# Fitting a nanobody to a DUF6036 protein

How does a binder grip a surface where oily side chains lie among charged and polar ones? Covering the former releases water, while covering the latter can cost hydrogen bonds that must then be replaced. A nanobody faces this problem on its target here, a DUF6036 domain-containing protein from Bacillota.

Target sequence: MIFNKENILKTLNKYNFDSQNYIVISGAALVLQNVKEYTSDIDITVSNELYNQLLKKYSCTFEKEIENYNVWFIDNIINFSNHYYEKIEYIELFGYKVQTIKSVLKLKKQLNRSKDKKDIQHIMDFYKDTDEVK

Starting nanobody: QVQLQESGGGLVQAGGSLRLSCAASGRTSSIYATGWYRQAPGKERELVATILRSGRTNYADSVRGRFTIARDNAKNTVYLQMNSLNPEDTAVYYCNAQVLRSGELTVASYWGQGTQVTVSS

The predicted pose of the binder on its target:
């Protein structure tokens, strides 16, 4: 399944999680900021409070463990964990907290995963395009 | 430090047309994306159309084929041509500009005050 900006906004509205208790991150954050057009899921990092609420309310599917934090799916659409929630740099956009492009780039470079190469390239192209218009 | 002013809203009969304008002033050279959003009573604000600095456009499914977004760089103005209007298009329409500060990769977003569009049946 792939999501553009319209799909992400409609999906977040549909689930209606408390917007003050999560941050949209990674690929979804890049789509909301027009860095790329599509993402494969909607990644969020959540407060410990929302984390526990989501596990209680939904039949979450375990995806993986990262640095002793569990990562879950809701409906194969929302990917969430409470990893990094207190440390992620964000802006407020469209009524949601959204990870900054700078923060996404930094984290993806630190993780150095092959799957992140396309997003890093999208970010570098985006920066280059906006700089040249000046 | 971008200011946006919408205009062109009003009352129109179903099947009619309106053209909305979003005039930008201030540091307009930093704008990399301009968009129209709308909010009907009791609903969340939703994306209608965007135009990037490159000229690339995107439209919500509900308006594709009926609405056209365009930019006049000489006037620092983005237009939304709305054709074949129906009552479900009734909303306050807001202009949004996304600004990128070079070298920081930090996005700022600016909103206009909104302009009312009312489509009567």
């Amino acid at each position: 399944m792939i999501f553009n900006k319209e799909n992400i906004l409609k999906t977040l509205n549909k689930y209606n999680f408390d917007s003050q208790n999560y941050i949209v991150i990674s690929g979804a954050a890049l789509v909301l900021q027009n860095v790329k057009e599509y993402t494969s899921d909607i990644d969020i990092t959540v407060s410990n409070e929302l984390y526990n609420q989501l596990l209680k309310k939904y039949s979450c599917t375990f995806e993986k463990e990262i640095e002793n934090y569990n990562v879950w799916f809701i409906d194969n659409i929302i990917n969430f964990s409470n990893h990094y929630y207190e440390k992620i740099e964000y802006i407020e956009l469209f009524g949601y907290k959204v990870q900054t492009i700078k923060s996404v780039l930094k984290l993806k470079k630190q993780l150095n995963r092959s799957k992140d190469k396309k997003d890093i390239q999208h970010i570098m192209d985006f920066y280059k395009d906006t700089d040249e218009v000046k | 430090q971008v200011q946006l002013q919408e205009s062109g809203g009003g009352l129109v009969q179903a099947g009619g047309s309106l053209r909305l304008s979003c005039a930008a002033s201030g540091r307009t050279s930093s704008i990399y994306a301009t968009g129209w959003y709308r909010q009907a009573p009791g609903k969340e604000r939703e994306l209608v159309a965007t135009i990037l600095r490159s000229g690339r456009t995107n439209y919500a499914d509900s308006v594709r084929g009926r609405f056209t977004i365009a930019r006049d760089n000489a006037k620092n103005t983005v237009y939304l041509q709305m054709n074949s209007l129906n009552p479900e298009d009734t909303a306050v329409y807001y202009c949004n500009a996304q600004v990128l500060r070079s070298g920081e990769l930090t996005v700022a977003s600016y909103w206009g005050q909104g302009t009312q569009v009312t489509v009567s049946s």

All structures and binding effects are computed, and none has been checked by experiment. Numbering runs sequentially along each chain and follows no antibody scheme. Each candidate is made from, and compared with, the parent sequence, meaning the best design so far.

## The CDR1 and CDR3 loops

The starting nanobody cannot be placed reliably on the target, so the contacts of its CDR3 residues L100 and S109 are unknown. Does L100F/S109Q weaken or strengthen the association?

Result: It is predicted to weaken it. The placement stays uncertain, and the effects of the two mutations cannot be separated.

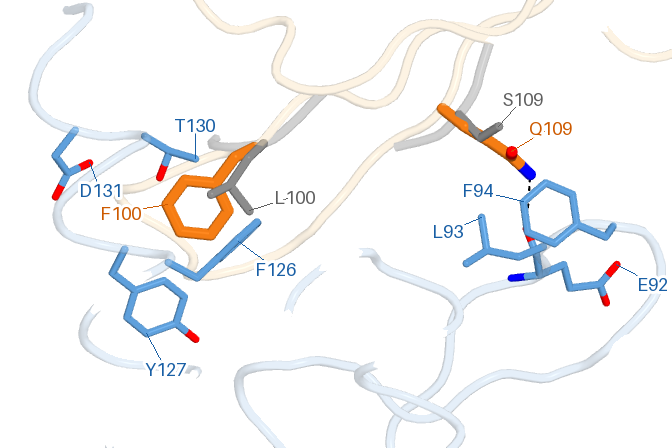
L100F/S109Q, with old side chains in gray, new ones in orange and target residues, including F94, F126 and Y127, in blue. Throughout, dashed lines are the polar contacts of just the one model drawn; a bond that most other predictions lack is treated as absent in the text.

The binder's Y32, in CDR1, likewise has no assigned partner. Is the nanobody improved by Y32F, which removes the hydroxyl and keeps the ring?

Result: It appears not; predicted binding worsens. The hydroxyl may be useful, though there is no dependable structure of this candidate to show how.

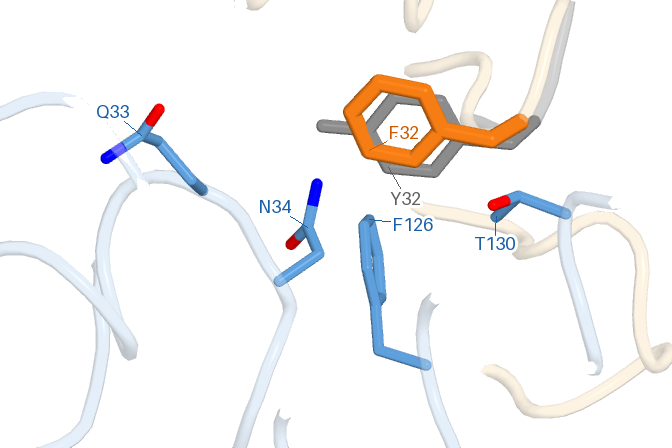
Y32F with target Q33, N34, F126 and T130.

L100H puts a polar ring in place of the binder's leucine, whose partners are still unknown. Which binds more tightly, this candidate or the parent sequence?

Result: The parent sequence does, by prediction. A preference for a nonpolar side chain is plausible, but the complex is too uncertain to confirm it.

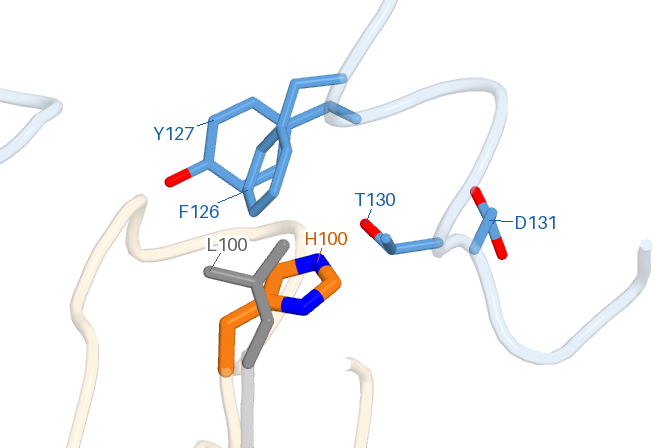
L100H with target F126, Y127, T130 and D131.

Y32L exchanges the unplaced CDR1 tyrosine for a branched hydrocarbon. Does it favor binding or disfavor it?

Result: It disfavors binding in the model, again without a trustworthy structure. Leucine and phenylalanine both fall short, suggesting that hydrophobicity alone does not replace this tyrosine.

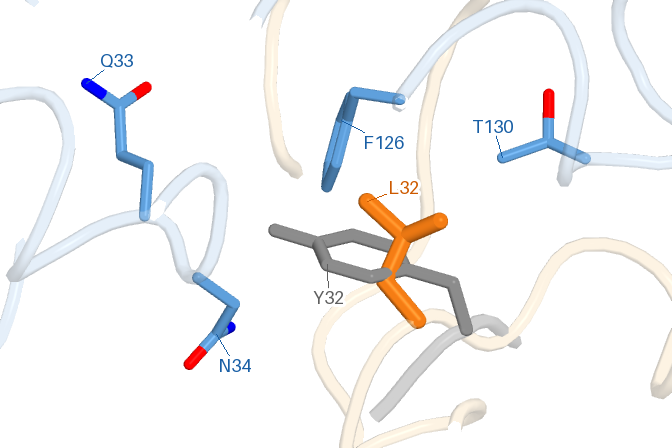
Y32L with target Q33, N34, F126 and T130.

The binder's S102 is a small, polar CDR3 residue with no established contacts. What does the bulkier, oilier S102I do to the interaction?

Result: It is expected to loosen it. The nanobody's position remains unresolved, so contacts offer no explanation.

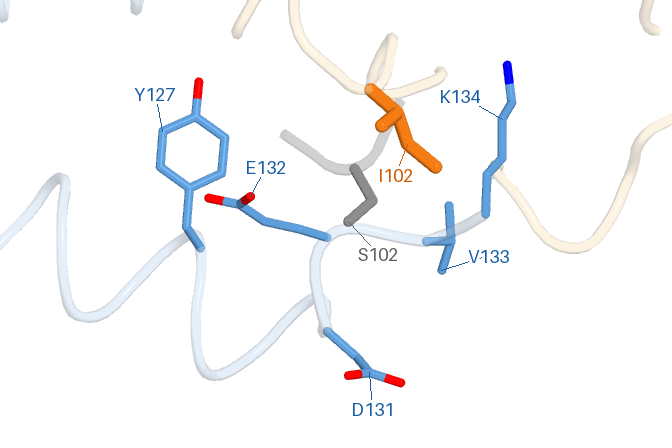
S102I with target Y127, D131, E132, V133 and K134.

Farther along CDR3, T106 also lacks known partners. Is binding diminished by T106L, which trades its hydroxyl for more hydrocarbon?

Result: No; predicted binding is enhanced, and T106L enters the parent sequence. The nanobody now has a credible placement, with L106 against target I91 and T100. Leucine probably helps by covering the isoleucine and the threonine's methyl group.

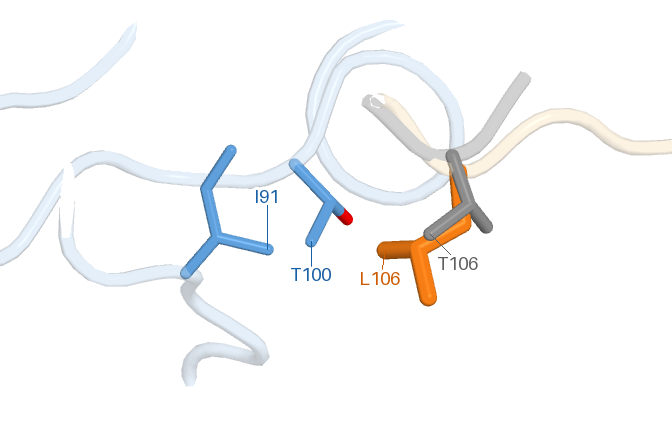
T106L with target I91 and T100.

In this parent sequence, A33 of CDR1 grazes target N34, and S102 of CDR3 hydrogen-bonds to target D131. Does A33V/S102R weaken or strengthen the association?

Result: It greatly strengthens the modeled association, and both mutations are kept. V33 sits against target N34, while R102 finds no lasting partner. Elsewhere, binder Q98 gains a hydrogen bond to target K5, and binder L52 and L105 lose their packing against target N34 and K102, respectively. Valine may fill space that alanine leaves open, but neither mutation can be credited alone.

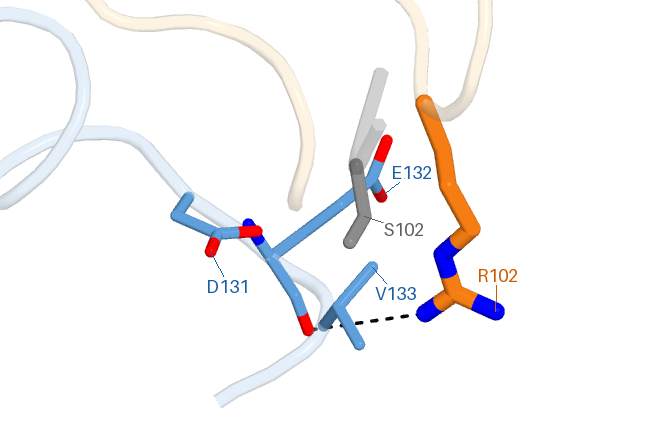
S102R with target D131, E132 and V133.

The binder's E104, in CDR3, makes no persistent contact with the target. Is the nanobody improved by E104T?

Result: It appears so; predicted binding improves, and the mutation is carried forward. T104 only brushes target K102, which hardly explains the gain. Removing a charge may lower the cost of shedding water near the interface.

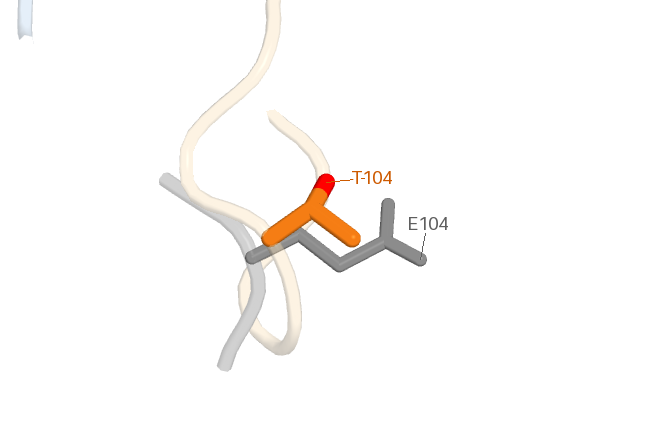
E104T, with no target residue near enough to be drawn.

## CDR3 against the target's helices

The binder's L100 now rests on target F126, Y127 and T130, all helical residues. Which binds more tightly, the L100P candidate or the parent sequence?

Result: The parent sequence does, by a wide predicted margin. With proline, the nanobody no longer has a reliable placement. Proline has less reach than leucine and restricts the backbone, so it may both uncover the aromatic patch and distort the loop.

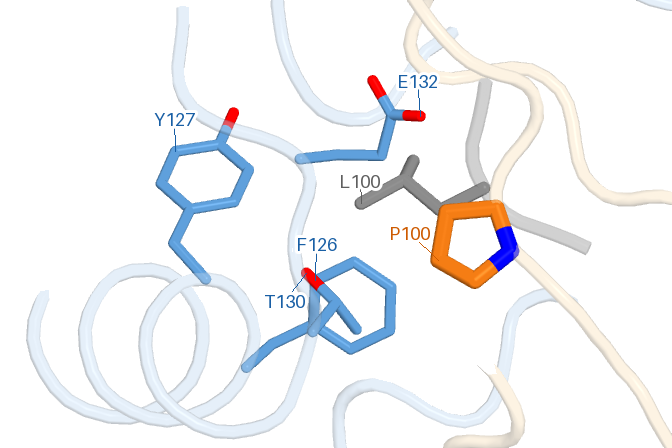
L100P with target F126, Y127, T130 and E132.

The binder's Q98 hydrogen-bonds to target K5 and N34. Does Q98L, which replaces the amide with a hydrocarbon of similar size, favor binding or disfavor it?

Result: It favors computed binding and joins the parent sequence. L98 lies against target Q33 and F94, and the binder's framework residue L47 gains contact with target E6. Covering the phenylalanine is probably worth more than the lost hydrogen bonds, which water can also supply.

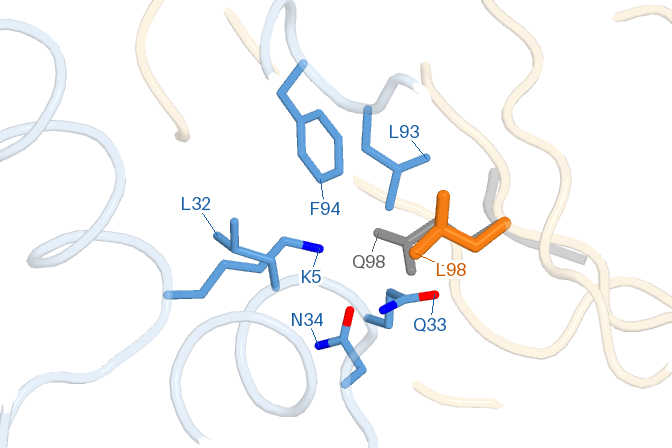
Q98L with target residues including K5, Q33, N34 and F94.

## CDR1 and CDR2 side chains

The binder's S29, in CDR1, makes glancing contact with target V133. What does removing its side chain with S29G do to the interaction?

Result: Nothing notable; the predicted interaction holds, and the parent sequence keeps serine. G29 has no stable contact, and binder V107 loses its packing against target Q33. The serine side chain seems to contribute little.

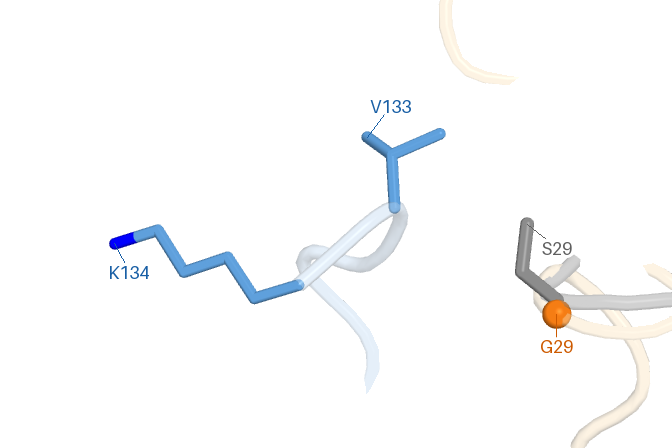
S29G with target V133 and K134.

In CDR2, R56 forms a salt bridge with target E37. Is binding diminished in the R56K candidate?

Result: No, it is predicted to be undiminished, though no better, so arginine stays. K56 keeps the salt bridge and also lies against E37. Either positive side chain apparently serves this glutamate.

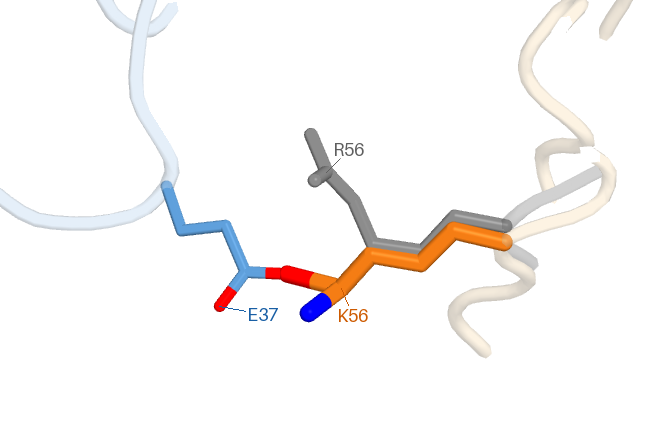
R56K with target E37.

## CDR3 and its neighboring loops

The binder's Y59, in CDR2, skims target E6, while V107, in CDR3, rests against target Q33 and I91. Does Y59V/V107Q weaken or strengthen the association?

Result: It sharply weakens the predicted association. V59 has no regular partner. Q107 hydrogen-bonds to target Q33 and the backbone of I101, and presses against target T100 and I101. Binder R53 gains packing and a hydrogen bond with target T130, while binder L106 loses target T100. The new polar bonds may fail to repay the disturbed nonpolar packing, but either mutation could be responsible.

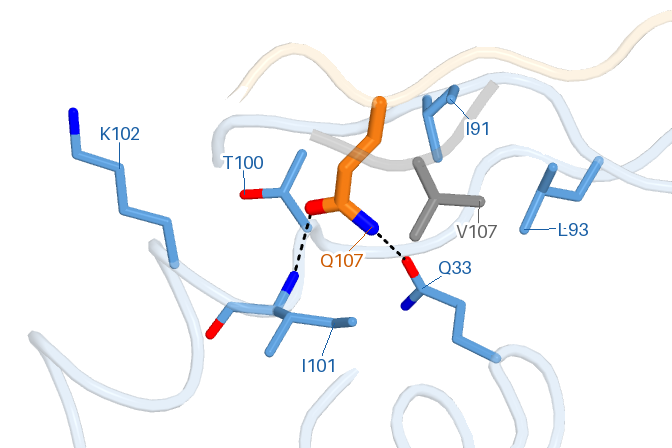
V107Q with target residues including Q33, I91, T100 and I101.

The binder's L98 contacts target Q33 and F94, and its L100 contacts target F126, Y127 and T130. Is the nanobody improved by L98Q/L100S, which makes both positions polar?

Result: It appears not; modeled binding worsens. Q98 recovers its hydrogen bonds to target K5 and N34, while S100 reaches F126 and T130 but not Y127. Binder L105 gains target I101, I123 and F126, whereas binder Y32 and V107 lose target T130 and Q33, respectively. Glutamine at 98 has already proved less favorable than leucine in the model, so any added cost of serine is unclear.

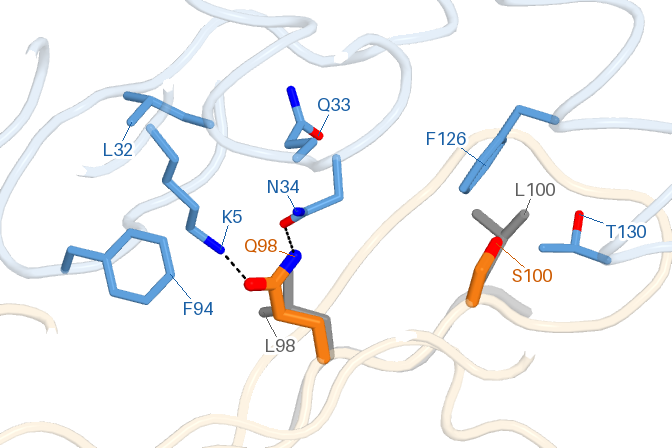
L98Q/L100S with target residues including K5, N34, F94, F126 and T130.

The binder's L106 now lies against target T100 and K102. Which binds more tightly, the parent sequence or the L106V candidate with its shorter side chain?

Result: Neither; they look equivalent in the prediction, and leucine stays. V106 keeps both partners. Binder L105 gains packing against target I101 and a backbone-to-backbone hydrogen bond with target K102, while binder L98 and V107 lose target Q33 and I91, respectively. Valine resembles the original threonine in shape, so nonpolar character probably matters more here than length.

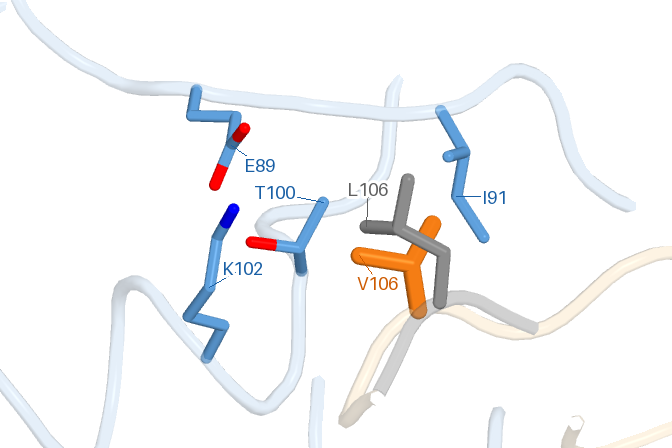
L106V with target E89, I91, T100 and K102.

In CDR2, L52 makes only faint contact with target N34. Does trimming it with L52A favor binding or disfavor it?

Result: Neither, the model suggests, and the parent sequence is unchanged. A52 has no consistent contact. In the binder's framework, Y37 gains a hydrogen bond to target K5 as L47 loses target E6. The leucine's bulk seems dispensable at position 52.

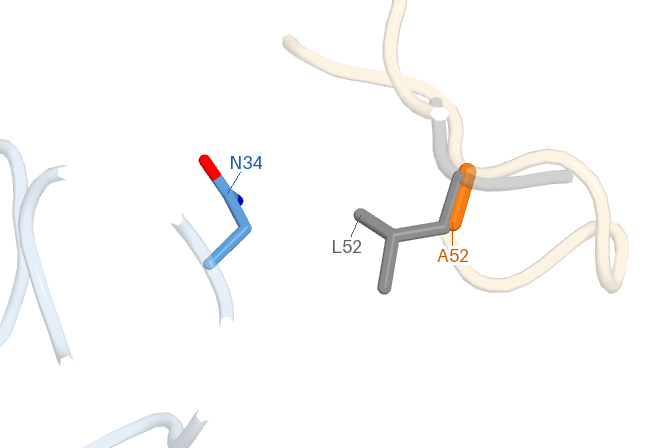
L52A with target N34.

The binder's Y32 hydrogen-bonds to the backbone of target Q33 and leans on target F126 and T130. Binder L100 shares those two packing partners and also touches target Y127. What does Y32A/L100Y do to the interaction?

Result: It loosens the predicted interaction severely. A32 loses the hydrogen bond and only grazes T130, while Y100 contacts F126 and T130 but not Y127. Binder L105 gains target I101, and binder L98 and V107 both lose target Q33. A ring at 100 apparently cannot make up for the one removed at 32, although each mutation's share of the loss is unknown.

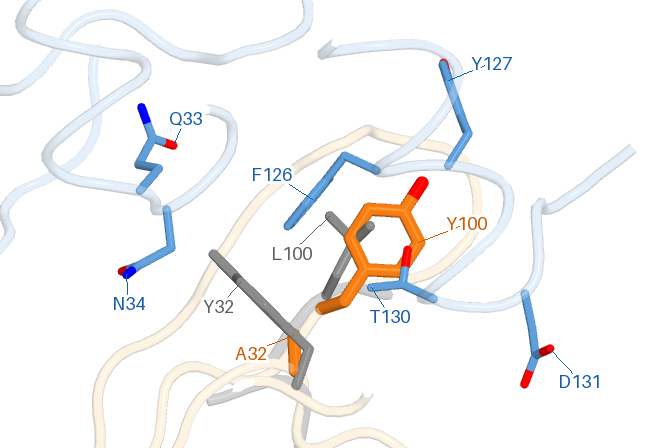
Y32A/L100Y with target residues including Q33, F126, Y127 and T130.

## The interface as a whole

The best design carries A33V/Q98L/S102R/E104T/T106L. It has a confidently modeled interface and is predicted to bind far better than the starting nanobody.

Final sequence: QVQLQESGGGLVQAGGSLRLSCAASGRTSSIYVTGWYRQAPGKERELVATILRSGRTNYADSVRGRFTIARDNAKNTVYLQMNSLNPEDTAVYYCNALVLRRGTLLVASYWGQGTQVTVSS

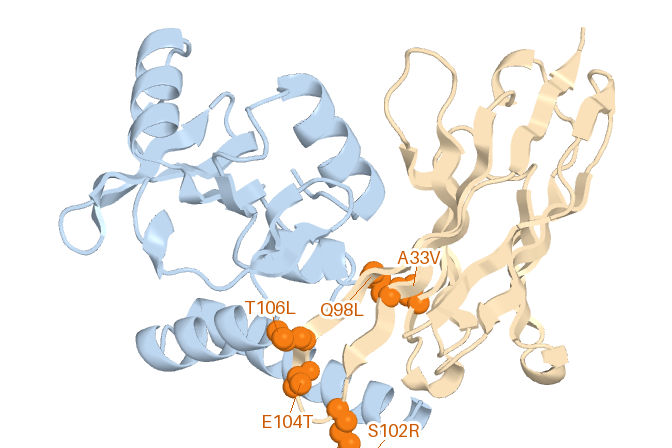
The whole final complex, with the target in pale blue, the binder in pale orange and side chains that differ from the start as orange spheres.

What does this target want from a binder? The predictions favor aliphatic side chains along CDR3: L98 against target Q33 and F94, L100 against target F126, Y127 and T130, and leucine or valine at 106 against target T100 and K102. Binder L105 extends this surface over target K102 and Y127, as V107 does over target Q33 and I91. The framework's Y37 and W111 also cover target F94, though neither is tested by mutation.

In CDR1, the predictions favor tyrosine at 32, which combines packing with a hydrogen bond to the target's backbone. Binder V33 and R102 are supported as a pair, and threonine is preferred to glutamate at 104. Arginine and lysine at 56 suit target E37 about equally, while binder positions 29 and 52 tolerate smaller residues.

The predictions argue against proline or histidine at binder position 100, isoleucine at 102, and replacement of Y32. They also disfavor Y59V/V107Q despite its added hydrogen bonds, which suggests that nonpolar packing on this target should not be given up simply to gain polar contacts.